# A nanobody against a bacterial YafQ family toxin

The surface covered by this nanobody spanned two helices and the neighbouring strands of its target, a YafQ family toxin from a bacterial type II toxin-antitoxin system. Aromatic and aliphatic side chains lay there among lysines and arginines.

Target sequence: MMKIRFKKSFWKYYAKLTSKQRKAVDRAIVIFRKDPFSPKLRNHSLRGKLSDERSIVAGYDLRIIFREEGGYCLVIMITVGTHDEVYK

Starting nanobody: DVQLVESGGGLVQPGGSLRLSCAYSGSIDFLNVMDWYRQAPGKERELVAGIDLYDPDEADSTNYADSVKGRFTISRDSAKNTVYLQMNSLKPEDTAVYYCNARSRLSSLKPNYWGQGTQVTVSS

With each chain numbered sequentially, the binder's CDR1 reached target Arg33, its CDR2 ran alongside target Phe6, Lys7 and Lys8, and its CDR3 met target Tyr14 and Asp26. All three loops touched target Trp11.

All structures and binding outcomes were computed, not measured. Each mutant was made from, and compared with, the best design so far, called the baseline.

## 1. Position 53

With isoleucine in place of Leu53 in CDR2, predicted affinity increased over the starting design. Leucine had made no steady contact, and isoleucine only grazed target Arg5. Elsewhere, binder Phe30 gained packing against target Ile4, while binder Ser108 left target Lys23. The benefit may have been indirect, and the edit was carried forward.

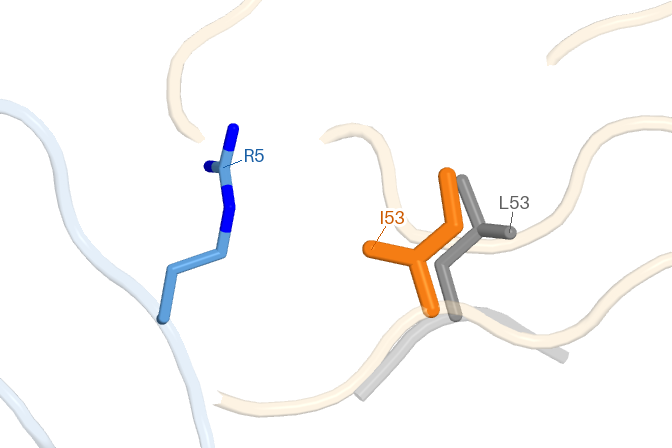
Isoleucine (orange) in place of Leu53 (gray), with target Arg5 (blue). Here and below, any dashes link polar atoms that lie close in one sampled model; the description keeps to bonds found in a majority of the models.

## 2. Position 54

The predicted result for alanine in place of Tyr54 in CDR2 was a loss. The ring had rested against target Lys8 and Trp11, whereas alanine merely brushed target Arg5. The backbone hydrogen bond between binder Asp55 and target Phe6 also disappeared, suggesting that the ring helped seat the loop.

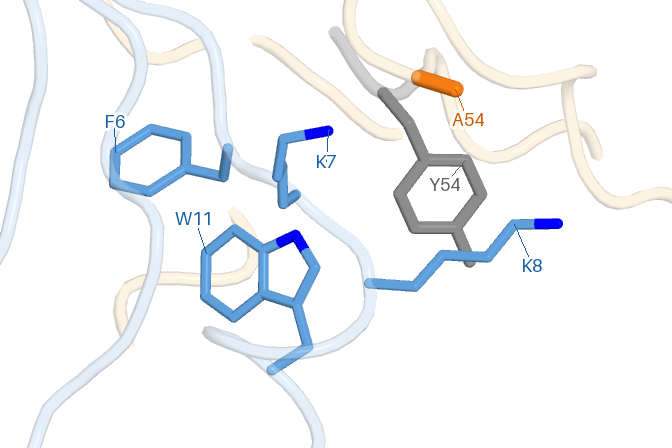
Alanine in place of Tyr54, with target Phe6, Lys7, Lys8 and Trp11.

## 3. Position 108

The mutant with arginine in place of Ser108 in CDR3 showed reduced predicted binding. Arginine kept the packing and backbone hydrogen bond to target Asp26 but lost the bond from serine's hydroxyl. A short donor apparently suited this carboxylate better than a long, oppositely charged side chain.

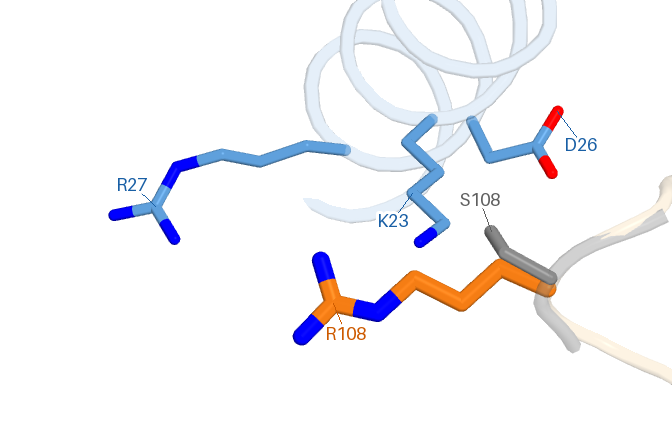
Arginine in place of Ser108, with target Lys23, Asp26 and Arg27.

## 4. Positions 54, 105 and 107

Isoleucine in place of Tyr54, glycine in place of Arg105 and proline in place of Ser107 were assessed together, and the computed verdict was a large loss. Binder Tyr54 and Arg105 had both touched target Trp11, while binder Ser107 had hydrogen-bonded to target Tyr14 and Asp26. The mutant could not be placed reliably on the target, and no single edit could be blamed.

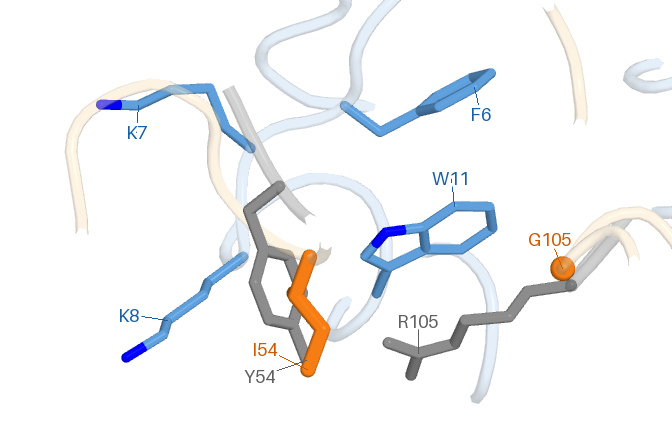
Isoleucine in place of Tyr54 and glycine in place of Arg105, with target Phe6, Lys7, Lys8 and Trp11.

## 5. Position 105

For valine in place of Arg105 in CDR3, predicted affinity fell sharply. Valine still lay against target Trp11 and added target Phe6, although binder Ala59 lost its backbone hydrogen bond to target Lys8. Extra nonpolar contact apparently could not replace arginine's length or charge.

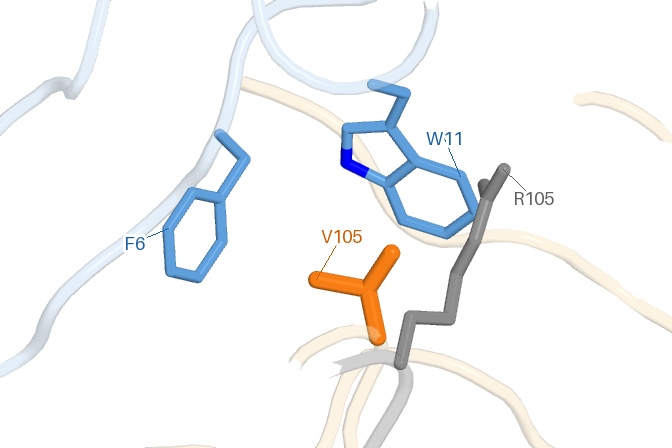
Valine in place of Arg105, with target Phe6 and Trp11.

## 6. Position 108

Alanine in place of Ser108 gave a weaker predicted binder than the baseline. It packed against target Lys23 and Asp26 and kept the backbone bond to the latter. Like arginine, it lost the side-chain hydrogen bond, again pointing to the value of the hydroxyl.

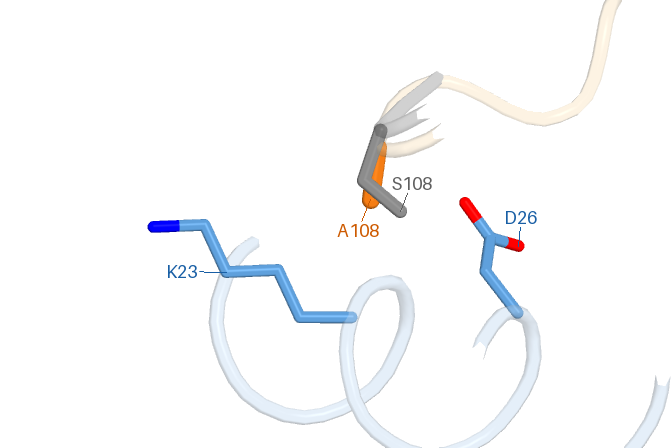
Alanine in place of Ser108, with target Lys23 and Asp26.

## 7. Position 105

With proline in place of Arg105, predicted affinity decreased greatly. Contact with target Trp11 survived, and new polar contacts formed elsewhere with target Arg5 and Arg67, so the contacts did not explain the loss. Proline, like valine, removed a long cationic side chain, and it may also have strained the loop.

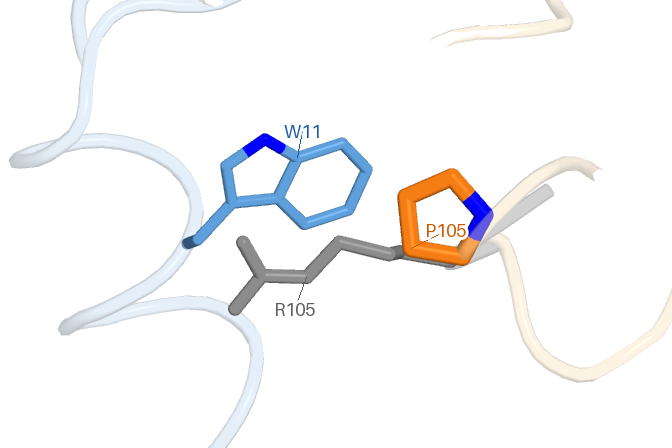
Proline in place of Arg105, with target Trp11.

## 8. Position 105

The binding prediction for lysine in place of Arg105 was essentially no change. Lysine leaned on target Trp11 as arginine had. Both offer a flexible chain ending in a positive charge, a good partner for an indole ring, which plausibly set them apart from valine and proline. The baseline kept arginine.

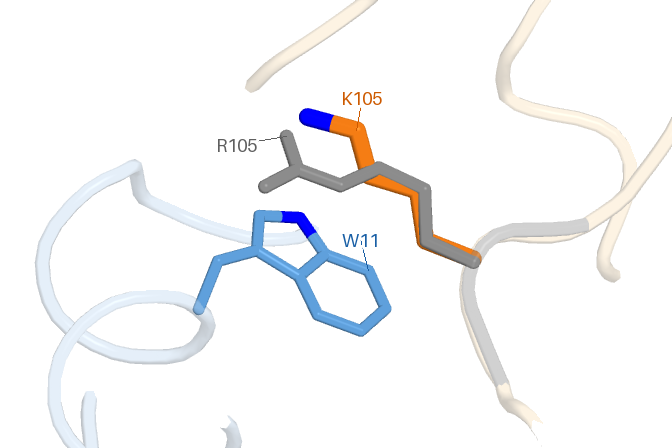
Lysine in place of Arg105, with target Trp11.

## 9. Position 58

The mutant with arginine in place of Glu58 in CDR2 showed greatly reduced binding in the prediction. Glutamate had packed against target Lys7 and Lys8 and hydrogen-bonded to the latter's backbone. Arginine held no lasting contact, and binder Asp55 lost its salt bridge to target Lys7. The two lysines probably repelled the new positive charge.

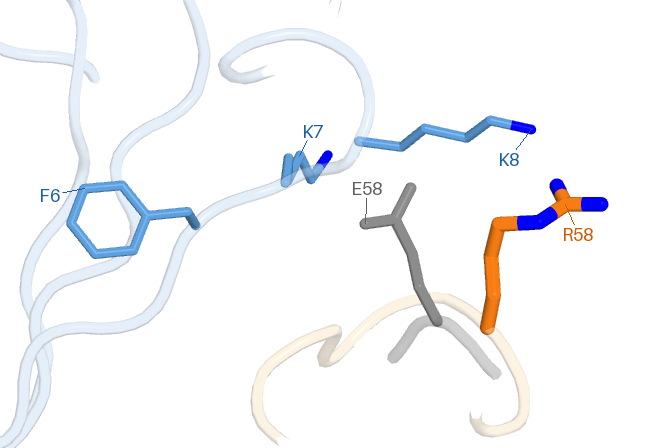
Arginine in place of Glu58, with target Phe6, Lys7 and Lys8.

## 10. Position 32

For methionine in place of Asn32 in CDR1, the computed verdict was a large loss. Asparagine had only skimmed target Phe6 and Trp11, whereas methionine packed against both. The added contact left the result unexplained, though a larger side chain may have crowded the site.

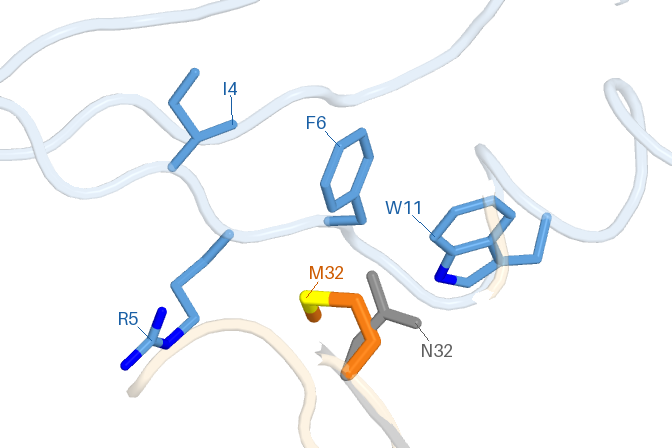
Methionine in place of Asn32, with target Ile4, Arg5, Phe6 and Trp11.

## 11. Position 54

With glutamine in place of Tyr54, expected affinity fell steeply. Packing against target Lys8 and Trp11 gave way to glancing contacts, and binder Asp55 again lost its backbone bond to target Phe6. A flexible amide seemed a poor substitute for a broad aromatic face.

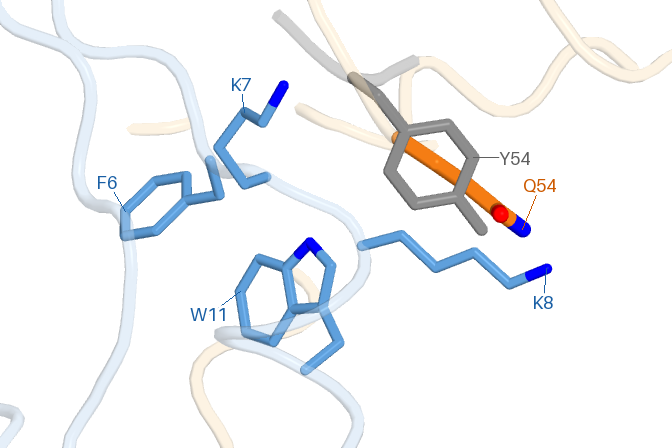
Glutamine in place of Tyr54, with target Phe6, Lys7, Lys8 and Trp11.

## 12. Position 111

Leucine in place of Pro111 in CDR3 gave a stronger predicted binder. Neither residue made steady contact with the target, so the effect probably came through loop shape. Binder Ser108 and Leu109 gained packing against target Lys23 and Asp26, respectively, while binder Ser107 lost its side-chain bond to target Tyr14. Leu111 joined Ile53 in the baseline.

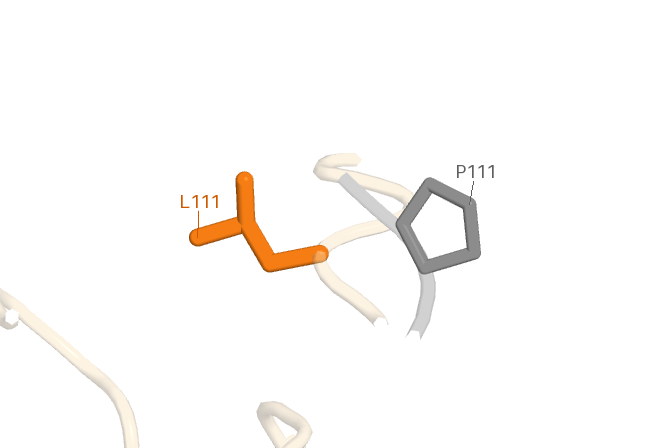
Leucine in place of Pro111, with no target residue close enough to be drawn.

## 13. Position 54

With leucine in place of Tyr54, modelled affinity decreased. Leucine preserved the packing against target Lys8 but not target Trp11. Alanine and glutamine had also given up that packing, suggesting that the aromatic ring supplied something hydrophobicity alone did not.

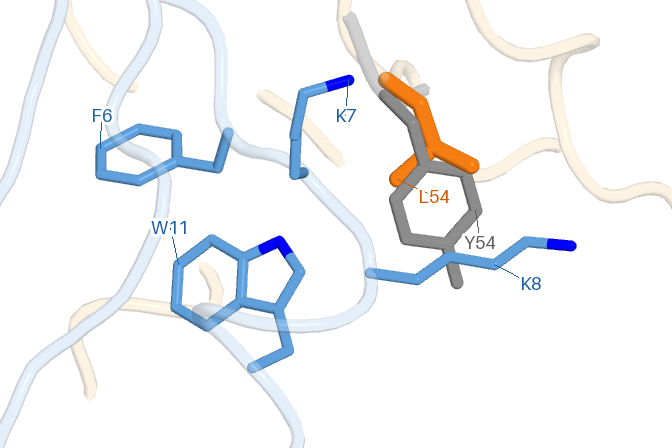
Leucine in place of Tyr54, with target Phe6, Lys7, Lys8 and Trp11.

## 14. Position 112

The prediction for aspartate in place of Asn112 in CDR3 was no appreciable change in binding. Neither side chain engaged the target steadily, consistent with a charge added outside the interface. Asparagine stayed.

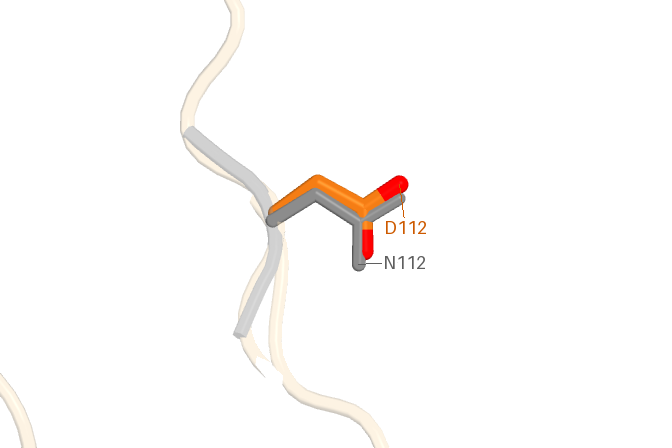
Aspartate in place of Asn112, with no target residue close enough to be drawn.

## 15. Position 30

The mutant with arginine in place of Phe30 in CDR1 showed reduced computed binding. Phenylalanine had covered target Ile4, Ile29, Val30 and Arg33. Arginine touched only the last, bringing like charges together. Repulsion and lost nonpolar contact probably both contributed.

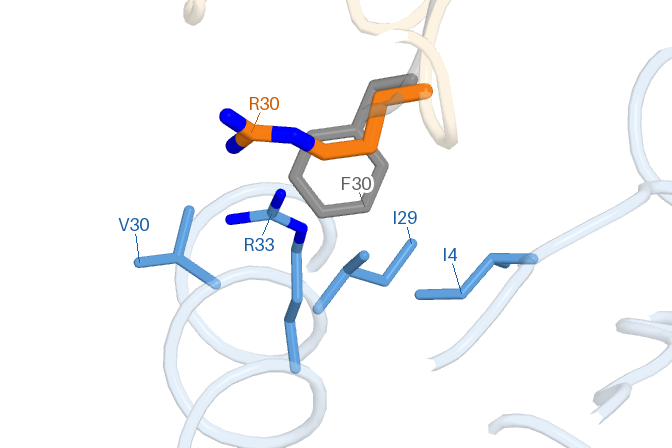
Arginine in place of Phe30, with target Ile4, Ile29, Val30 and Arg33.

## 16. Positions 59, 107 and 108

Tryptophans in place of Ala59 and Ser107 were assessed with histidine in place of Ser108, and the computed verdict was a loss. All three positions kept their backbone hydrogen bonds. Histidine added contacts with target Ser19 and Arg22 but lacked serine's side-chain bond to target Asp26. This echoed earlier mutants at position 108, although either tryptophan could also have contributed.

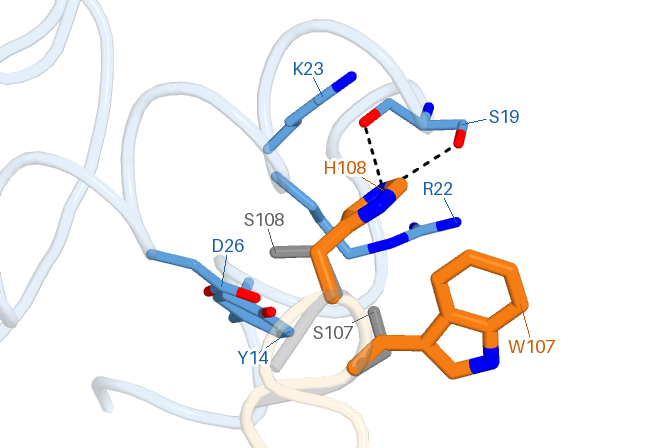
Histidine in place of Ser108 and tryptophan in place of Ser107, with target Tyr14, Ser19, Arg22, Lys23 and Asp26.

## 17. Positions 30, 52 and 55

For leucine in place of Phe30, glutamate in place of Asp52 and serine in place of Asp55, predicted affinity rose. Leucine retained target Ile4 and Arg33 but not Ile29 or Val30. Glutamate lightly touched target Trp11, where aspartate had made no steady contact.

Serine kept the backbone bond to target Phe6 but gave up the salt bridge to target Lys7, which now paired with binder Asp57 and Glu58. That rearrangement may have helped, but no edit was tested alone. All three were kept.

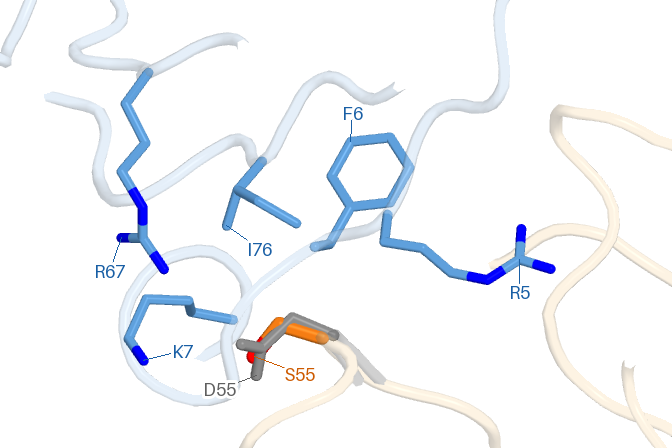
Serine in place of Asp55, with target Arg5, Phe6, Lys7, Arg67 and Ile76.

## The resulting design

The best design carried Leu30, Glu52, Ile53, Ser55 and Leu111. It was predicted to bind far better than the starting nanobody, with a confidently modelled interface.

Final sequence: DVQLVESGGGLVQPGGSLRLSCAYSGSIDLLNVMDWYRQAPGKERELVAGIEIYSPDEADSTNYADSVKGRFTISRDSAKNTVYLQMNSLKPEDTAVYYCNARSRLSSLKLNYWGQGTQVTVSS

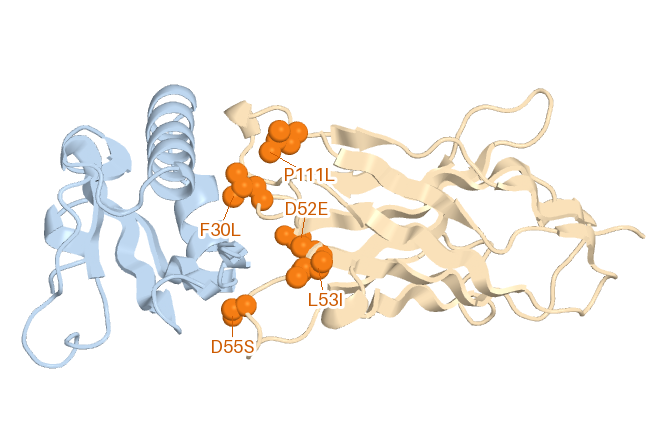
The final complex, with the target pale blue, the binder pale orange and side chains that differ from the start as orange spheres.

## What this target wanted from a binder

Around target Trp11, the predictions favored aromatic tyrosine at binder position 54 and a long cation, arginine or lysine, at 105. Beside target Lys7 and Lys8, they favored an acidic CDR2, notably Glu58, with the backbone of position 55 bonded to target Phe6. Target Asp26 was best served by the small hydroxyl of binder Ser108, and the patch near target Ile4 by a nonpolar residue at 30. Binder Leu106 packed broadly between the helices but was never varied.

The predictions disfavored arginine facing the target's positive charges, nonaromatic replacements at 54, valine or proline at 105, and methionine at 32. Added contact did not by itself improve predicted binding, whereas binder Ile53 and Leu111 helped with little or no direct contact when introduced, perhaps by positioning the loops that carried the interface.